Shaping an antibody Fv against DNA polymerase III subunit psi

A tryptophan on a helix of bacterial DNA polymerase III subunit psi lies at the center of this site, where loops from both chains of an antibody Fv meet. Nothing here has been tested at the bench: the structures and all effects on binding come from a model.

Target sequence: MNKYLHAMGIELWRSRQDSPSQVPFMLLVPDADERVLQHPLVLKVLALLGLEAGQCSVGNRPVAGQEVIWNMFPEPVEGAWLHSSQPAQLMSGSEGKRALWQQIWHRLEAK

Starting Fv: VH: QVQLVQSGAEVKKPGASVKVSCKASGYNITDHNINWMRQAPGQGLEWMGWINPSRGRATYADKFQGRVTFTLDTSISTAYMELSRLRSDDTAVYYCARLWTPEDGNGDYWGQGTLVTVSS VL: DVVMTQSPLSLPVTLGQPASISCRSSQSVVNIFGFNFLHWYLQKPGQSPQLLIYLGSNRFSGVPDRFSGSGSGTDFTLKISRVEAEDVGVYYCMQNLEKPWTFGQGTKLEIK

Structure prediction before any mutation:
Amino acid sequence: MNKYLHAMGIELWRSRQDSPSQVPFMLLVPDADERVLQHPLVLKVLALLGLEAGQCSVGNRPVAGQEVIWNMFPEPVEGAWLHSSQPAQLMSGSEGKRALWQQIWHRLEAK
Amino acid sequence: QVQLVQSGAEVKKPGASVKVSCKASGYNITDHNINWMRQAPGQGLEWMGWINPSRGRATYADKFQGRVTFTLDTSISTAYMELSRLRSDDTAVYYCARLWTPEDGNGDYWGQGTLVTVSS
Amino acid sequence: DVVMTQSPLSLPVTLGQPASISCRSSQSVVNIFGFNFLHWYLQKPGQSPQLLIYLGSNRFSGVPDRFSGSGSGTDFTLKISRVEAEDVGVYYCMQNLEKPWTFGQGTKLEIK
């Protein structure tokens, strides 16, 4: 039926991966490891914020159209909801946990 | 030093409304939530909710939803609690407070309380 | 709602003796990081409540070290190592992890 479209359709469907789904939220993670969205602590924090992992992407720089909800770089990012170290480092001491909880509390109780 | 000073005692009839003021000093009232609690005579404390001054939004315990309103006048550093359709079991001392939270860590301040008596 | 249950409700104590107050919550008051969102207040006669212990075991500023808090999860204890006359009043536990924030019924401490 559409051999011409099929030949060109290979370019449209098979020779290109679809762009990653544009989800509304983003985590900034230095190594951009998407497995952070499987980490038990990360899932618990997202649930507290009323979010699911499927609404979030992971990257090492901001993407237009996505709101940064969690910045795990040392440097601050303006407008990020939360700022901490990565989960492994965060879980190794109490100071990072306390500082992150203060930010979560602010977001939940200040509303 | 931080201080919360409340308006004086009130006597009301059932069905009326009461508005209790809570004047904050020693800090910027927009920096912290103001919580409202009450304590019926000889009874324990009951949390009624808070107002978030930075957003102008109030959160009410379900029990009081629809009868209580929290407001704020930042120009005079004063929070208000208005309770409507008063019943005799609304007789209590009403407190405003800046409660300890993870954000503050160093603050827990209560007003002196305002007795509201509802009697027929 | 998280129900906070105190025991005992009335606690007569001889000056200089220890006192212990129990608080049990109907569900865990522990956050995702293991912090206990359980606090202890004292309401002295004719006064507003004042904070004694925050997050289960931390003494608030100005609180004497004869006051200590312990416990986790759903079971908490406030201890006074040696009761003084100024300790008279009603003690409340309070949780602020889940809304509505709730208080225990109170424990009235009296000198006998």
């Amino acid at each position: 039926m559409n051999k011409y479209l099929h030949a060109m359709g290979i370019e449209l469907w098979r020779s290109r991966q679809d762009s990653p789904s544009q989800v509304p939220f983003m985590l900034l993670v230095p190594d951009a490891d998407e497995r952070v969205l499987q980490h038990p602590l990360v899932l618990k924090v997202l649930a507290l914020l009323g979010l699911e992992a499927g609404q979030c992407s992971v990257g090492n720089r901001p993407v237009a159209g996505q709101e940064v909800i969690w910045n795990m770089f040392p440097e601050p990012v303006e407008g990020a909801w939360l700022h901490s170290s990565q989960p492994a480092q965060l879980m190794s001491g109490s100071e990072g946990k306390r500082a992150l909880w203060q930010q979560i509390w602010h977001r939940l109780e200040a509303k | 030093q931080v201080q919360l000073v409340q308006s004086g005692a009130e006597v009301k009839k059932p069905g009326a409304s009461v508005k209790v003021s809570c004047k904050a000093s020693g800090y910027n009232i927009t920096d912290h939530n103001i919580n409202w609690m009450r304590q019926a005579p000889g009874q324990g404390l009951e949390w009624m909710g808070w107002i978030n001054p930075s957003r102008g939004r109030a959160t009410y315990a379900d029990k009081f939803q629809g009868r209580v309103t929290f407001t704020l006048d930042t120009s005079i550093s004063t929070a208000y609690m208005e309770l409507s359709r008063l019943r005799s079991d609304d007789t209590a001392v009403y407190y405003c407070a800046r409660l300890w939270t993870p954000e503050d860590g160093n603050g827990d301040y209560w007003g002196q309380g305002t007795l509201v008596t509802v009697s027929s | 709602d998280v129900v906070m249950t105190q025991s005992p409700l009335s606690l007569p104590v001889t000056l200089g003796q220890p006192a212990s107050i129990s608080c049990r919550s109907s569900q865990s008051v522990v956050n995702i990081f293991g912090f206990n969102f359980l606090h202890w207040y004292l309401q002295k006669p004719g006064q507003s409540p004042q904070l004694l212990i925050y997050l289960g075991s931390n003494r608030f500023s100005g609180v004497p070290d004869r006051f200590s808090g312990s416990g986790s999860g759903t079971d908490f204890t406030l201890k006074i190592s040696r009761v003084e006359a100024e300790d008279v009043g009603v003690y409340y536990c309070m949780q602020n992890l889940e809304k509505p924030w709730t208080f225990g019924q109170g424990t009235k401490l009296e000198i006998k």

That tryptophan is Trp101, and Trp105 follows one helical turn later. Target residues have no prefix, while the binder's carry H: or L: for the heavy or light chain and are numbered sequentially along each. Every design is made from the best one so far, called the parent.

Q: H:N52W replaces a CDR-H2 asparagine that grazes Glu109, and L:I32R replaces a CDR-L1 isoleucine resting against Lys44, Val45, Leu48 and Trp101. How does the pair fare?

A: Predicted binding is much weaker, and the parent stays. No reliable pose emerges. Arginine may be a poor match for a greasy patch beside a lysine, but the two swaps cannot be separated here.

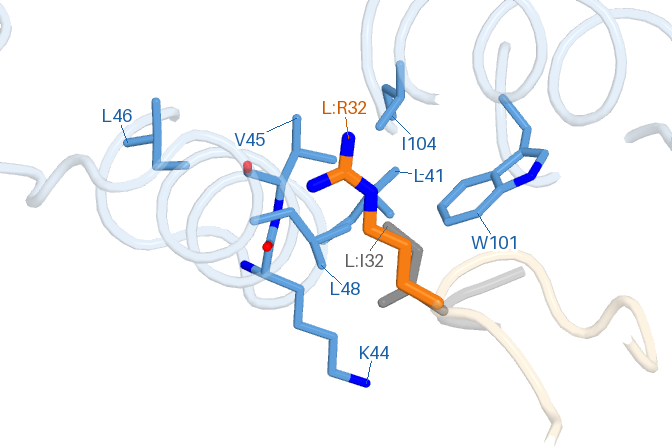
L:I32R laid onto the parent's pose near Lys44, Val45, Leu48 and Trp101, with the old side chain gray, the new one orange and target residues blue. Dashes in these pictures mark polar contacts in a single prediction; the discussion ignores those that don't recur across predictions.

Q: H:Gly105 in CDR-H3 makes no lasting contact with the target. What does H:G105E do?

A: It is predicted to boost binding greatly, and this design becomes the parent. The glutamate just reaches Arg98. Attraction between opposite charges is a plausible reason, though so light a contact may not explain the whole gain.

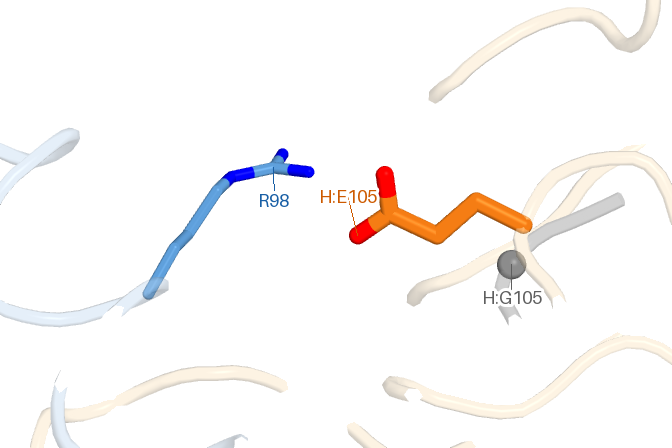
H:G105E with the target's Arg98.

Q: H:Glu105 is now in place. In CDR-L1, L:Phe33 nestles among Leu41, Lys97, Leu100 and Trp101. What follows from L:F33N?

A: The design ranks far lower and is dropped. The model cannot place it with confidence, probably because a small polar amide is a poor substitute for a ring among mostly nonpolar neighbors.

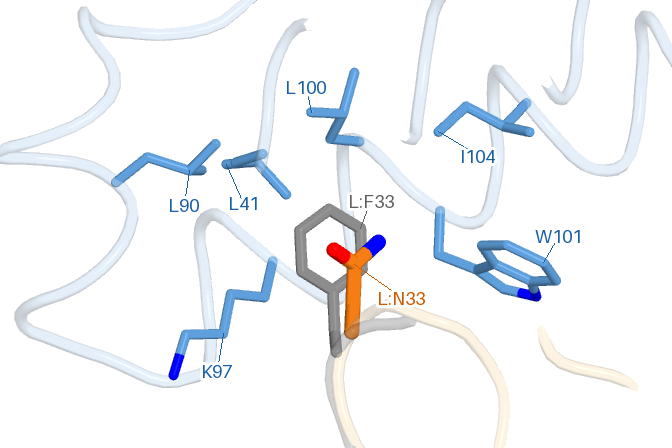
L:F33N laid onto the parent's pose among Leu41, Lys97, Leu100 and Trp101.

Q: H:R55N removes a CDR-H2 arginine that brushes Ala110. What is the effect?

A: Predicted binding is about the same, so the parent is kept. The asparagine has no steady contact, which suggests that the arginine's touch contributes little in this parent.

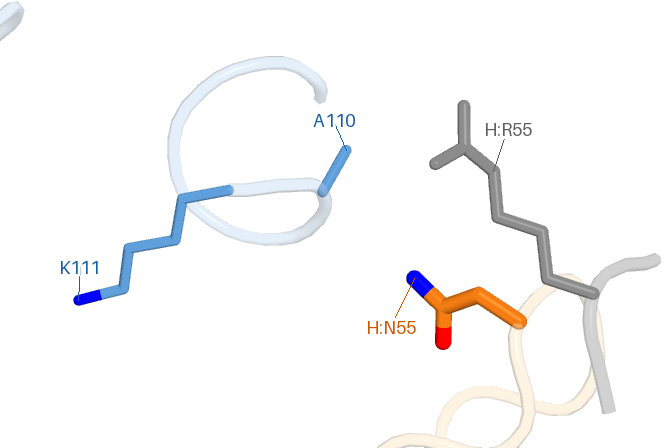
H:R55N beside Ala110 and Lys111.

Q: L:F33E puts glutamate where the phenylalanine meets Leu41, Lys97, Leu100 and Trp101. How does it rank?

A: It is strongly disfavored by the calculation and is set aside. There is no dependable pose to inspect. Any attraction to Lys97 is presumably outweighed by the cost of taking a charge out of water and into a hydrophobic pocket.

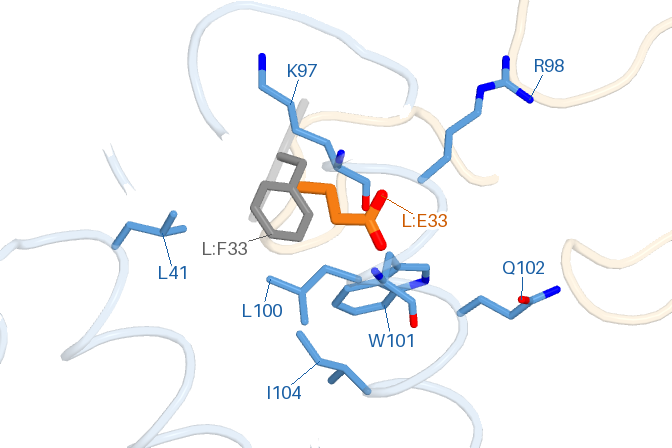
L:F33E laid onto the parent's pose near Leu41, Lys97, Leu100 and Trp101.

Q: L:F33L offers leucine to the same neighbors of the phenylalanine. What happens?

A: The swap is predicted to be tolerated, ranking about level with the parent, which remains. Leucine still lies against Leu41, Lys97, Leu100 and Trp101. The pocket apparently needs a hydrophobic filling, which does not have to be aromatic.

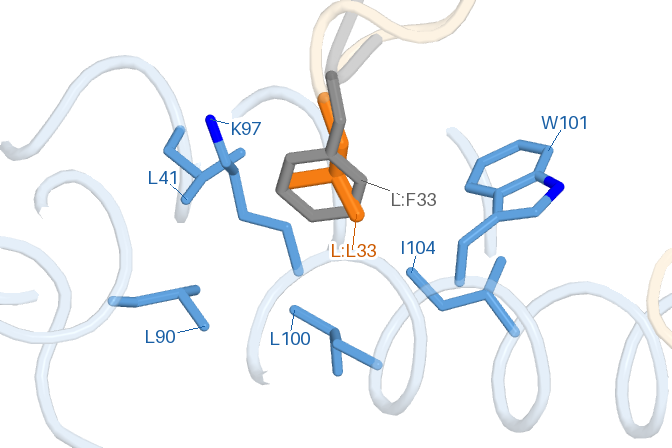
L:F33L among Leu41, Lys97, Leu100 and Trp101.

Q: H:Pro102 in CDR-H3 sits against Trp101, Gln102 and Trp105, and its backbone hydrogen-bonds to Gln102. What comes of H:P102S?

A: It is predicted to diminish binding sharply and is not kept. The pose becomes uncertain. Serine can offer the same backbone carbonyl, so the loss more likely reflects proline's nonpolar ring, its stiffening of the loop, or both.

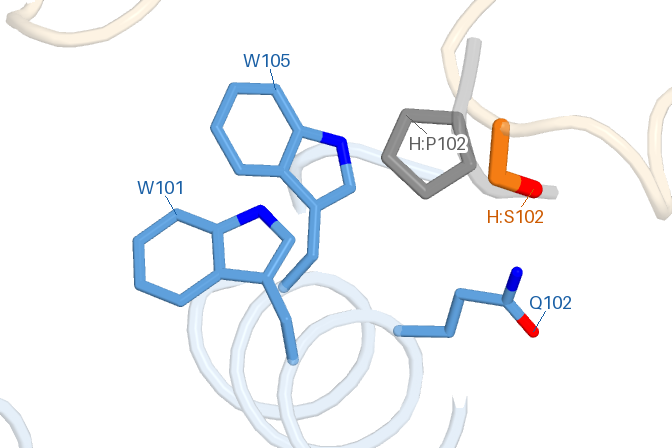
H:P102S with Trp101, Gln102 and Trp105.

Q: Next door, H:Thr101 leans on Trp105. How does H:T101Y compare?

A: This design ranks far below the parent. Tyrosine touches Gln102 and Trp105, and contacts form from H:Glu103 to Gln102, L:Phe33 to Ile104 and L:Phe35 to Ser94. However, H:Pro102 loses both tryptophans and H:Glu103 loses Trp105. The large ring seems to pry the loop away from packing that matters more than the added contacts.

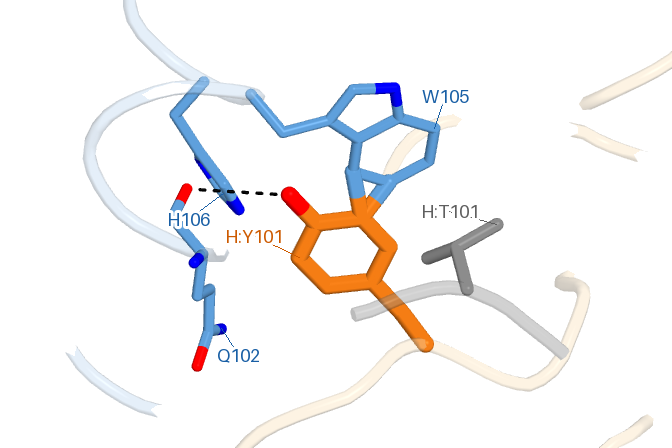
H:T101Y with Gln102, Trp105 and His106.

Q: In the current parent, H:Asn52 has no steady hold on the target. What does H:N52D change?

A: The ranking hardly moves, and the parent stands. Aspartate finds no partner either, and a new contact between H:Arg55 and Glu109 brings no evident benefit.

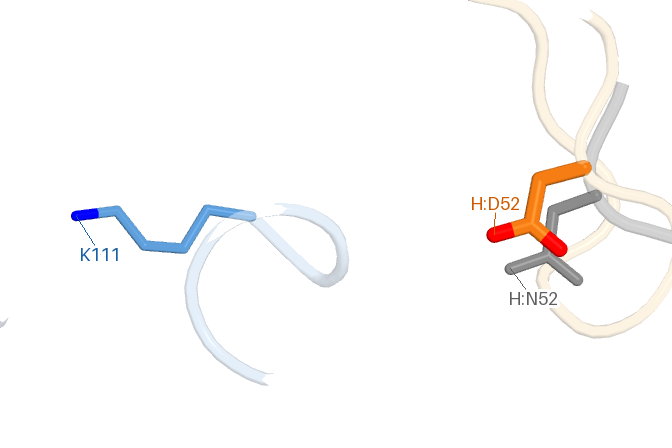
H:N52D near Lys111.

Q: H:N52L makes that same unengaged asparagine hydrophobic. What is the result?

A: Leucine is also predicted to be tolerated, without displacing the parent. It settles against Glu109, yet the position appears to matter little in this setting.

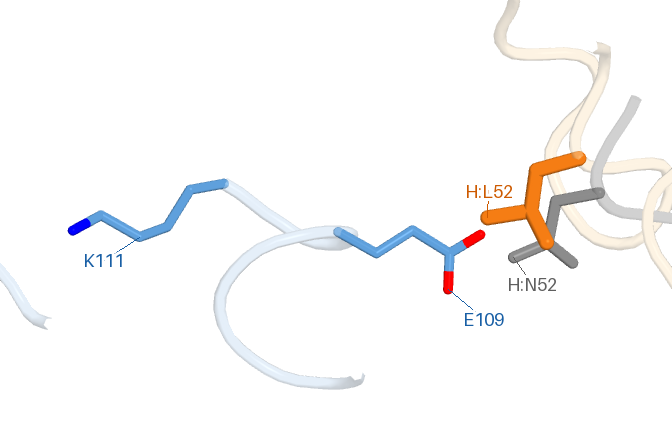
H:N52L near Glu109 and Lys111.

Q: L:Phe37 in CDR-L1 contacts Trp101. How does L:F37V fare?

A: Predicted binding is stronger, and this becomes the parent. Valine keeps the contact with Trp101, which H:Trp100 now reaches as L:Asn31 and L:Ile32 let go of it. H:Asn52 and H:Ser54 gain hydrogen bonds to the backbone of Glu109 and Ala110 respectively, while H:Arg57 loses its bond to the Ala110 backbone. The smaller side chain may let the Fv seat itself differently around the helix.

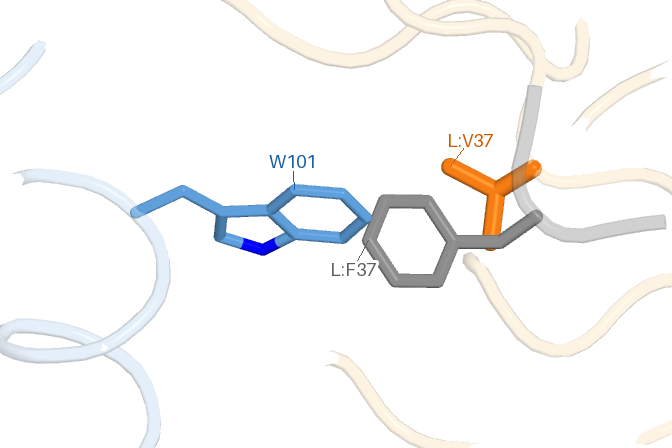
L:F37V beside Trp101.

Q: H:Arg57 in CDR-H2 now only skims Lys111. What does H:R57K do?

A: Predicted binding is essentially unchanged, and the arginine stays. Lysine makes no persistent contact, and the bond from H:Ser54 to Ala110 disappears, so neither interaction seems critical.

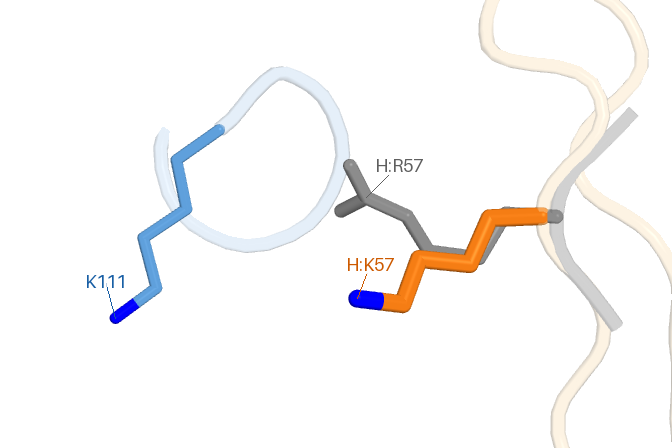
H:R57K near Lys111.

Q: L:Phe33 is now surrounded by Leu41, Val45, Lys97, Leu100, Trp101 and Ile104. What is the outcome of L:F33W?

A: It is predicted to be severely damaging and is discarded. Tryptophan keeps Lys97, Trp101 and Ile104 and adds Leu48, but gives up Leu41, Val45 and Leu100, while L:Ile32 also loses Val45. The indole is probably too large to sit where phenylalanine and leucine fit.

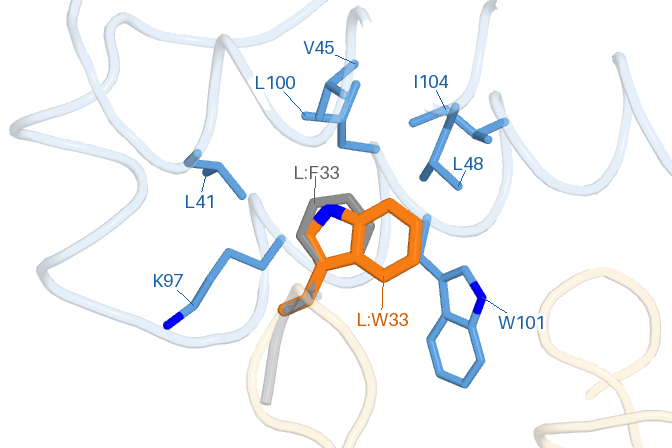
L:F33W among Leu41, Val45, Leu48, Lys97, Leu100, Trp101 and Ile104.

Q: Neither H:Asp108 in CDR-H3 nor L:Asn96 in CDR-L3 touches the target consistently. What happens with H:D108V and L:N96F together?

A: The pair is predicted to be advantageous, and both swaps pass into the new parent. L:Phe96 lies against Trp105, while H:Val108 makes no steady contact. Aromatic packing is an appealing explanation, but an indirect effect of the valine cannot be excluded, since neither swap is tried alone.

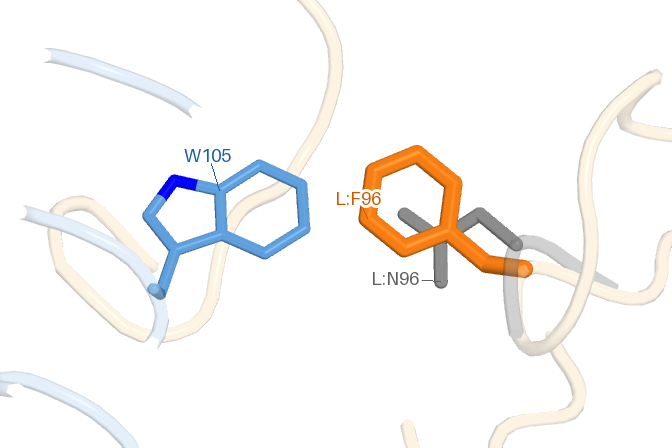
L:N96F beside Trp105.

Q: In this parent, H:Asn52 hydrogen-bonds to the backbone of Glu109, Ala110 and Lys111. How does H:N52W rank on its own?

A: It ranks lower, so the asparagine is retained. Tryptophan rests on Glu109 without those bonds. H:Asn33 and H:Ser54 also lose their bonds to the target's backbone, and L:Lys99 loses its salt bridge to Glu109. Bulk likely disrupts this polar network, in which H:Asn52 has no part in the earlier parent that accepts aspartate and leucine.

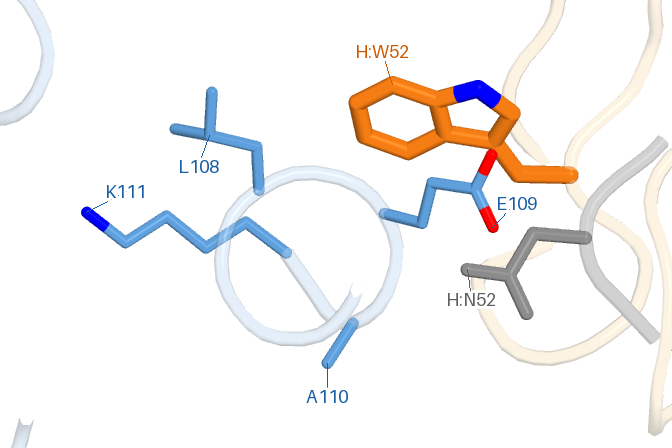
H:N52W with Leu108, Glu109, Ala110 and Lys111.

Q: H:T101I alters the threonine against Trp105, and L:V37A alters the valine against Trp101. What does the combination do?

A: The calculation disfavors it heavily, and neither swap is kept. With no trustworthy pose, the cause is open: isoleucine could crowd CDR-H3, alanine could leave a gap at Trp101, or both.

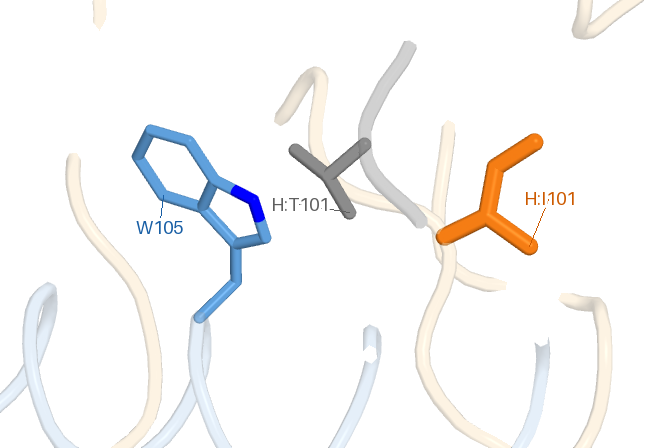
H:T101I beside Trp105.

Q: L:Ile32 lies across Leu41, Lys44, Val45 and Leu48. What follows from L:I32F?

A: Predicted binding is weaker, and the parent holds. Phenylalanine keeps Leu41 and Lys44 but misses Val45 and Leu48. In addition, L:Phe33 loses Leu41 and H:Asn52 loses its bond to Lys111. A flat ring seems to fit this helix face less well than a compact, branched side chain.

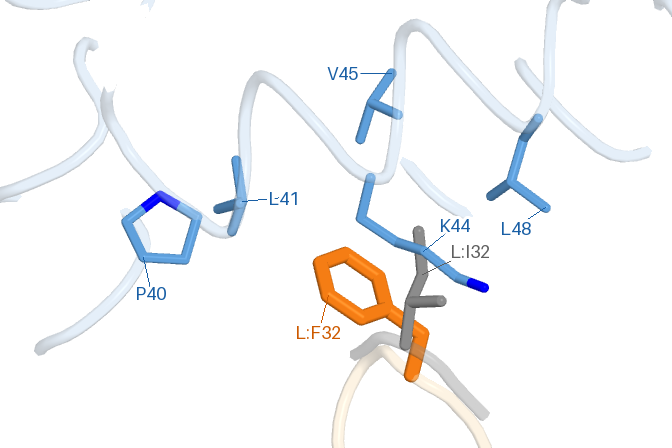
L:I32F with Leu41, Lys44, Val45 and Leu48.

The best design overall carries H:G105E, H:D108V, L:F37V and L:N96F. It ranks far higher than the start, and its interface is predicted with confidence.

Its sequence: VH: QVQLVQSGAEVKKPGASVKVSCKASGYNITDHNINWMRQAPGQGLEWMGWINPSRGRATYADKFQGRVTFTLDTSISTAYMELSRLRSDDTAVYYCARLWTPEDENGVYWGQGTLVTVSS VL: DVVMTQSPLSLPVTLGQPASISCRSSQSVVNIFGFNVLHWYLQKPGQSPQLLIYLGSNRFSGVPDRFSGSGSGTDFTLKISRVEAEDVGVYYCMQFLEKPWTFGQGTKLEIK

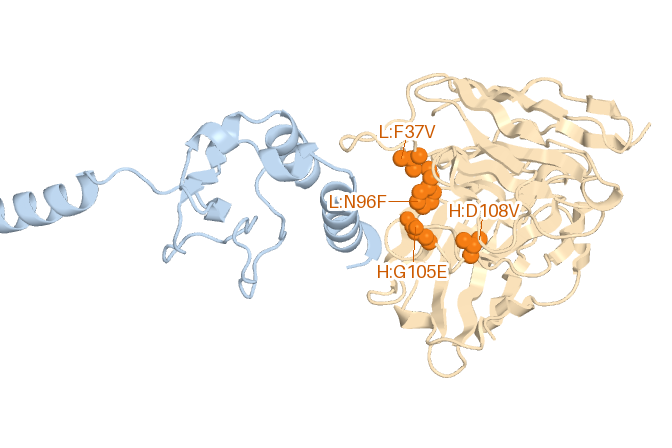
The whole final complex, with the target pale blue, the binder pale orange and side chains that differ from the start as orange spheres.

The predictions favor a binder that encloses Trp101 and Trp105 in closely fitted, largely nonpolar side chains. H:Pro102 spans both. H:Trp100, L:Phe35, L:Leu55 and L:Val37 meet Trp101, with valine preferred to phenylalanine at L:37, while H:Trp50, the compact H:Thr101 and L:Phe96 meet Trp105. Toward Leu41 and Val45, the model favors isoleucine at L:32 and phenylalanine or leucine at L:33.

Around this core it favors polar partners: H:Glu105 in a salt bridge with Arg98, L:Lys99 in another with Glu109, H:Glu103 hydrogen-bonded to His106, and H:Asn33, H:Asn52 and H:Ser54 bonded to the backbone at the target's C-terminal end. H:55 and H:57 appear more forgiving. The swaps to avoid, by these predictions, are polar or charged residues at L:33, serine in place of H:Pro102, and oversized rings at L:32, L:33, H:52 or H:101.